# Edits to a minibinder against bacterial superoxide dismutase

The target was a bacterial Mn/Fe superoxide dismutase.

Target sequence: MTYCDKSNQTSYPFVLPNLPYEKESFKPHFTAETFEYHHGKHHNAYVQNLNNLLKDKEELQKKNLEEIIDWSSQNQNIAIFNNAAQVWNHTFFWHSIKPNGGGKPSGKILKQINEDFGSFEEFCEQFKAEATGQFGSGWAWLVYHNNRLQIVKTANAGTPIANGMQPLLACDVWEHAYYIDYRNKRPDYVDIFIKHMINWEFVENNLTK

Starting binder sequence: DLKYLVIDAYDNASESIQQAIHEARAEGERLGGDHPEAKRVVAELKRLWLAARQSFFRALELVD

A model of the two together, with the target as the first chain:
């Protein structure tokens, strides 16, 4: 079973995927410079580090990325876990956002939000609280687990798939995700993420797959 | 590229300190949970993280 086909590269060597949009597409909310660093430097470094860690590990080279994350979690291989999870997380993040996204969704995801959070507004307030409240670098997530939506946060390279939770949406709250355009104002970045960036079609597809 | 070097240095420092916090908490749990020395170590590592973050912001002002 796979958590996300787009994020689950099939085998070593892993690659830096192309962004699904032009780097300039998020104006006026983000400059291309944020994507040049976030994708071109930070995500790329995780890919290169992962491949280097796997170069002499023939059995791991045969595994897909989600299998490597699970293996490294179970075997407490922190270096492989951190890099494999960050490769996976960043791909998931690129699909979690889109130009001219955000706002209130429709479809099954909105029905589920109303059932599990009470309203879309309450979801937004709780998601912002969790994303801004993540101590240090990490991620905030919308997941589907135990037959309900939940908001979870993870430190550093942490990822819900290591705990058997189906992720629907990722928000990167590492400083490198927002510092170039938002400086220390994580809450402003998270407001922009919710109002203008979320790719609700991707979330809907993750919920209904 | 001085801006990338500063951001990358902070990413690495933050990640390492947060991992050390995780390991200190895990060691405290192994030693019986509510372990006072492990809690003090965690508190000192959080102070280190805050100091690193302040230095990062100062360094970025120089390259912006």

All structures and binding outcomes here were computed rather than measured.

Step 1. L60M changed a leucine in the binder's second helix that rested against target Y179. Where this edit was made, predicted affinity was preserved. Methionine touched the same ring, apparently an even trade of nonpolar side chains in this setting. The starting design remained the current lead.

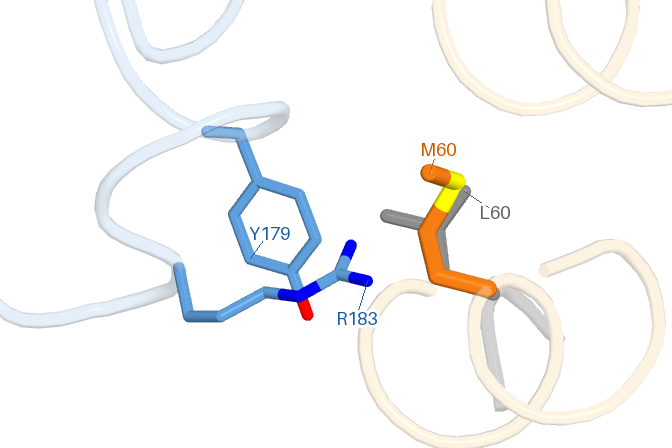
L60M beside target Y179 and R183, with the old side chain gray, the new one orange and target residues blue. Only one of the repeated predictions is pictured each time, with dashes for its possible hydrogen bonds; the discussion ignores those that don't recur across predictions.

Step 2. E15L+F57L altered both helices. Binder E15, on the first, touched target N156 and W174, while F57, on the second, touched target Y179 and N184. The pair rendered the binder less potent in the prediction and was dropped. No reliable pose emerged, so contacts could not explain the loss or divide it between the edits.

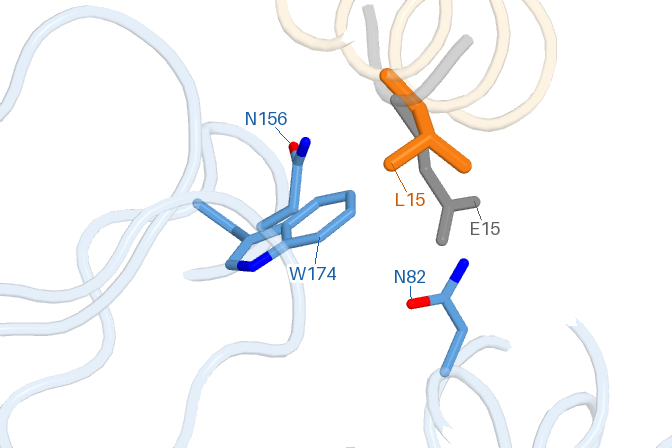
E15L with target N82, N156 and W174.

Step 3. I7F replaced a first-helix isoleucine lying against target H42, H176 and I180. The result was probably a better binder, and it became the current lead. Phenylalanine kept those partners and also reached target Y179, suggesting that a broad ring filled this largely aromatic patch more completely.

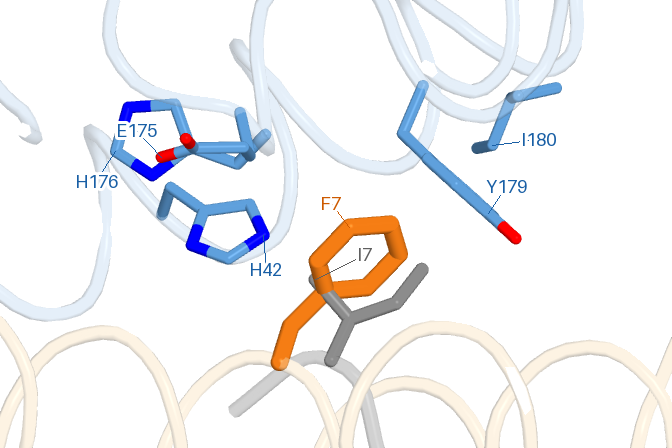
I7F with target H42, H176, Y179 and I180.

Step 4. D1N removed the side-chain charge from the binder's first residue, which lay against target Y37, hydrogen-bonded to it and formed a salt bridge with target K41. The edit weakened predicted affinity and was set aside. Asparagine only grazed Y37. Because it resembles aspartate in size, the missing charge was the likely cause.

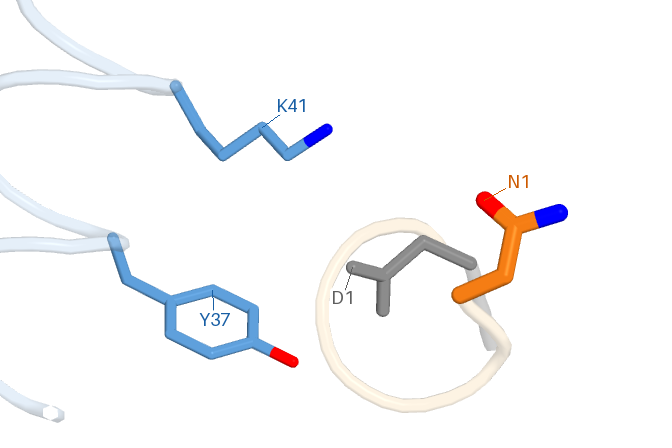
D1N with target Y37 and K41.

Step 5. F57W enlarged the second-helix ring that sat against target Y179 and N184. The binder with this edit was predicted to be comparable to the current lead, which stayed in place. Tryptophan met the same residues, so its extra surface seemed to be tolerated without adding anything useful.

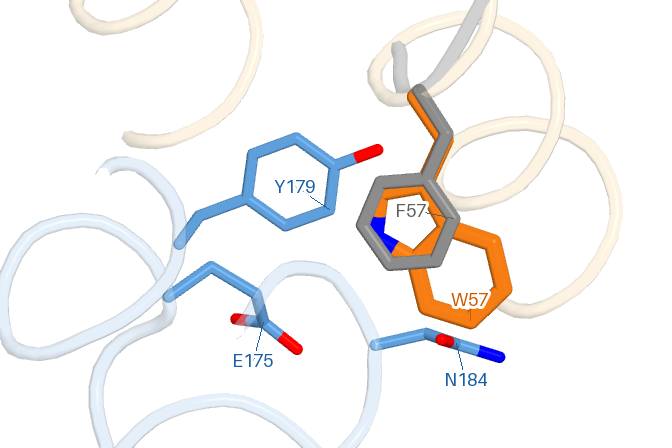
F57W with target E175, Y179 and N184.

Step 6. D1L put leucine in place of the binder aspartate that engaged target Y37 and K41. With this edit, predicted affinity fell steeply, and aspartate was retained. The binder could not be placed with confidence, leaving no contacts to inspect. Leucine's inability to form a side-chain hydrogen bond or salt bridge was a plausible reason.

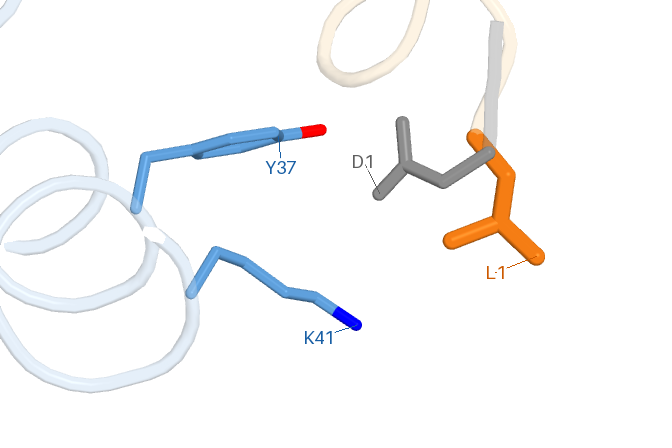
D1L with target Y37 and K41.

Step 7. L60M again replaced the leucine touching target Y179, now in a binder carrying F7. The edit made the binder more potent in the prediction, giving a new current lead. Methionine still touched only Y179, so the contacts did not explain the gain. Since binder F7 also leaned on that tyrosine, a flexible side chain may have suited the shared site better than it had in step 1.

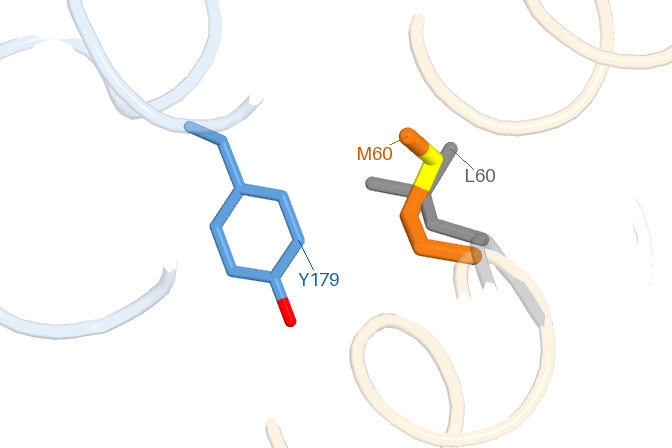
L60M with target Y179.

Step 8. F7T put a small polar residue where the binder's ring spanned target H42, H176, Y179 and I180. This was probably a worse binder, and F7 stayed. Threonine kept the histidines but lost Y179 and I180, supporting the inference that this position needed nonpolar bulk to cover the patch.

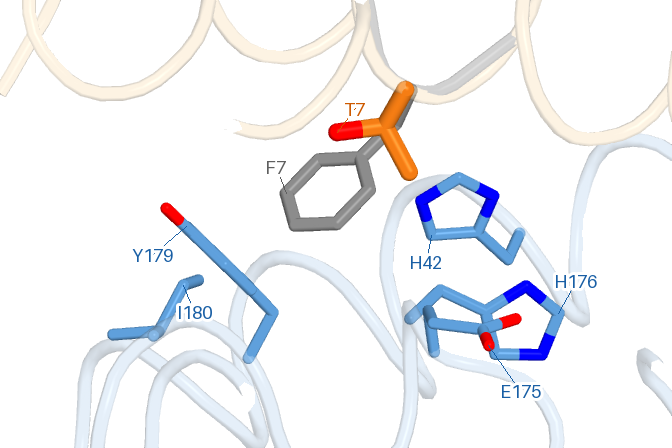
F7T with target H42, H176, Y179 and I180.

Step 9. F57L, this time alone, removed the binder ring touching target Y179 and N184. It lowered predicted affinity and was not kept. Leucine held on to Y179 but no longer reached N184. Phenylalanine and tryptophan had touched both, so the reach of an aromatic side chain seemed to matter.

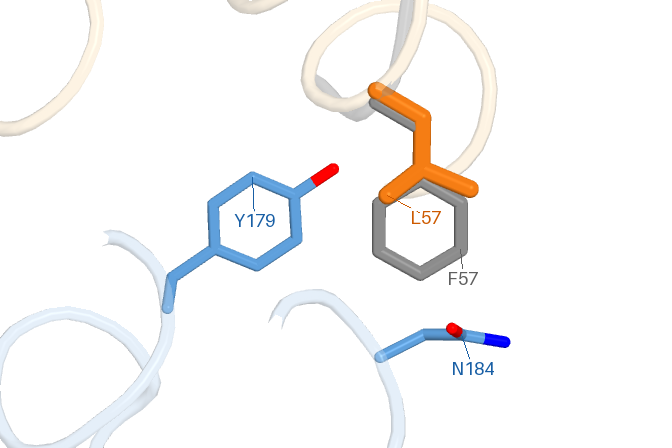
F57L with target Y179 and N184.

Step 10. Q18N shortened a first-helix amide that touched target G136 and N156 and hydrogen-bonded to N156 and the S137 backbone. The resulting binder was expected to match the current lead, and Q18 was retained. Asparagine preserved the hydrogen bonds but lost the packing, while binder S14 gained a bond to target S137. Polar contacts may have mattered more here than side-chain length.

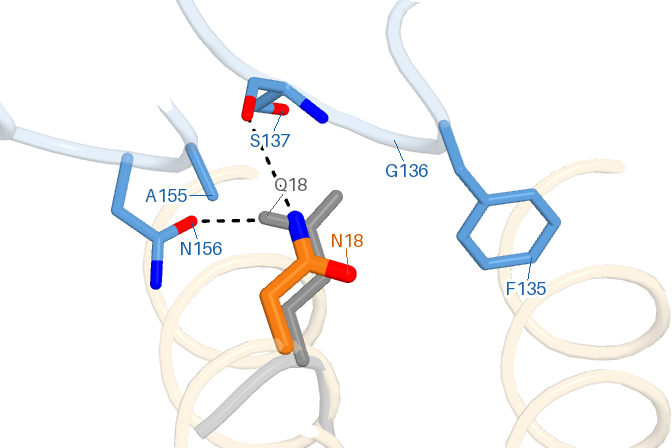
Q18N with target G136, S137 and N156.

Step 11. D1T+K46W changed the binder's terminal aspartate, then bonded to and resting on target Y37, and a second-helix lysine lying against target F135. Where both edits were made, predicted affinity dropped sharply, and neither was kept. Threonine retained only the hydrogen bond, tryptophan still touched F135, and binder I21 lost its contact with F135. The missing negative charge, the added bulk or both could have been responsible.

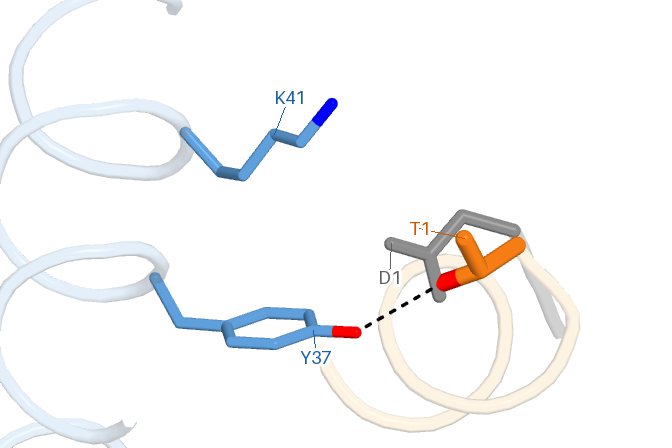
D1T with target Y37 and K41.

Step 12. D8R+Y10H changed two first-helix residues: D8 had no consistent target partner, and Y10 lay against target E175. Together they rendered the binder more potent in the prediction, and both entered the current lead. R8 also lacked a steady partner, but H10 added a hydrogen bond to E175, and binder S14 gained bonds to target S137 and N156. This richer polar network offered a likely explanation, though the step could not separate the edits.

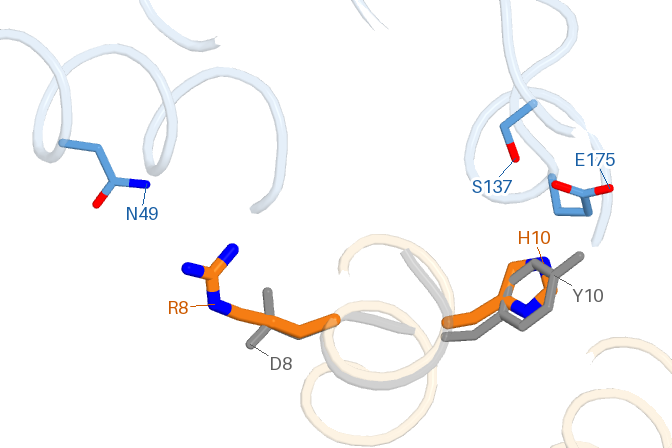
D8R+Y10H with target N49, S137 and E175.

Step 13. M60L returned leucine to the binder position where methionine touched target Y179. The variant was probably a worse binder, so M60 stayed. Leucine met the same tyrosine, leaving the cause unclear, but the result agreed with step 7: with F7 present, the predictions preferred methionine.

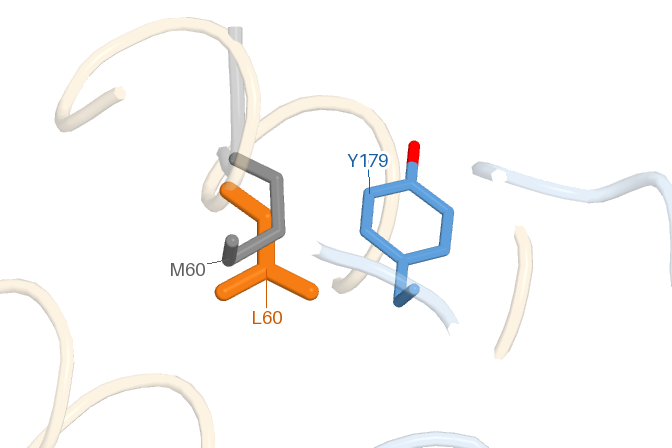
M60L with target Y179.

Step 14. F57Y+D64P changed the binder ring against target Y179 and N184, along with the binder's last residue, which formed a salt bridge with target R183 but sat near the like-charged target E33. The binder with both edits was predicted to be stronger and became the current lead. Y57 kept the ring's partners, P64 made no lasting contact, and binder R53 lost its salt bridge to target E175. Relief of repulsion or tyrosine's more polar ring may have helped, but neither edit was tested alone.

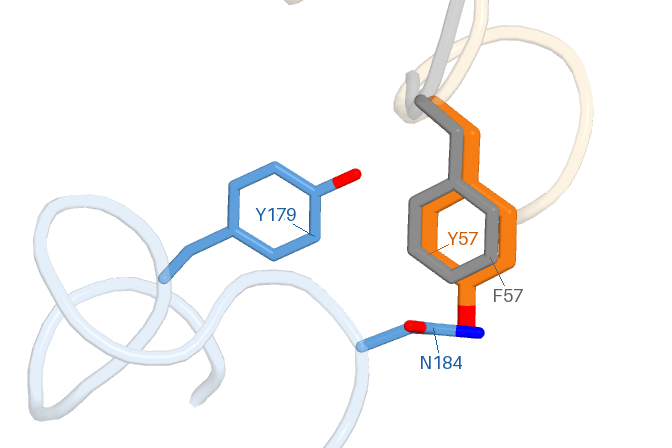
F57Y with target Y179 and N184.

Step 15. H10Y restored tyrosine where the binder's histidine touched and hydrogen-bonded to target E175. The edit weakened predicted affinity, and H10 stayed. Tyrosine touched E175 without bonding to it, and binder S14 lost its bonds to target N156, although binder E15 gained bonds to target N82 and N156. With R8 unchanged, this isolated a benefit of histidine, probably as a well-placed donor to the E175 carboxylate.

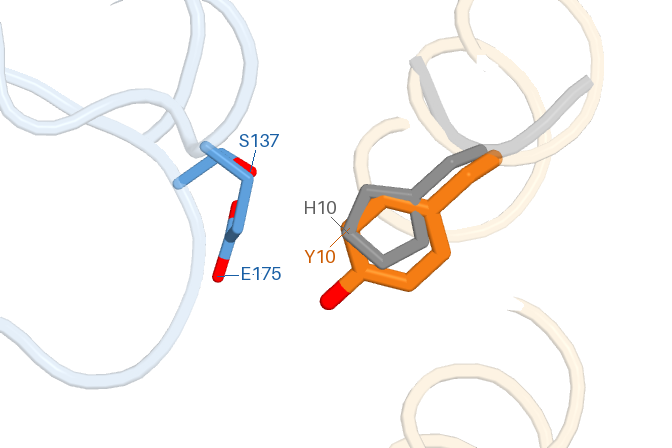
H10Y with target S137 and E175.

The best design overall came from step 14. It carried I7F+D8R+Y10H+F57Y+L60M+D64P and was predicted to bind far better than the start, with a confidently modelled interface.

Final binder sequence: DLKYLVFRAHDNASESIQQAIHEARAEGERLGGDHPEAKRVVAELKRLWLAARQSFYRAMELVP

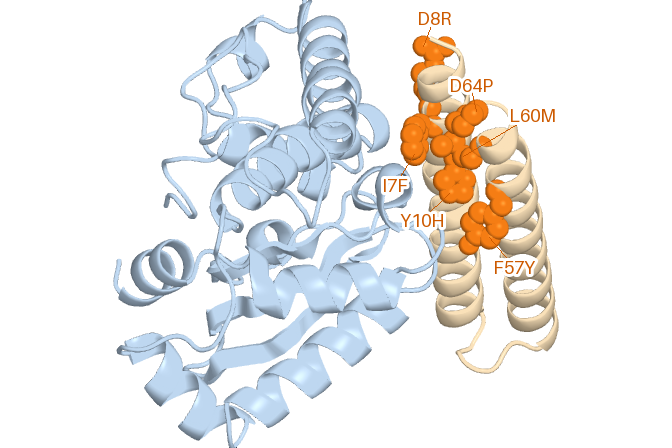
The whole final complex, with the target pale blue, the binder pale orange and side chains that differ from the start as orange spheres.

Against this target, the predictions favored large aromatic or nonpolar side chains around target Y179: phenylalanine at binder position 7, an aromatic ring at 57 and, alongside F7, methionine at 60. At the polar sites they favored aspartate at binder position 1, beside target Y37 and K41, and histidine at 10, facing target E175. Either amide served at binder position 18.

Several unedited binder residues also carried the modelled interface, though their preferences went untested. K3 paired with target E33, Y4 rested on target Y37, K41 and H42, and D11 bonded to target H42 and H176. S14 bonded to target S137 and N156, W49 covered target F135 and G136, and F56 met target E175 and Y179.

The predictions disfavored the uncharged replacements tried at binder position 1, smaller side chains at 7 and 57, and tyrosine at 10. E15L and K46W appeared only in unfavorable pairs, and D8R and D64P only in favorable ones, so their individual effects remained unresolved.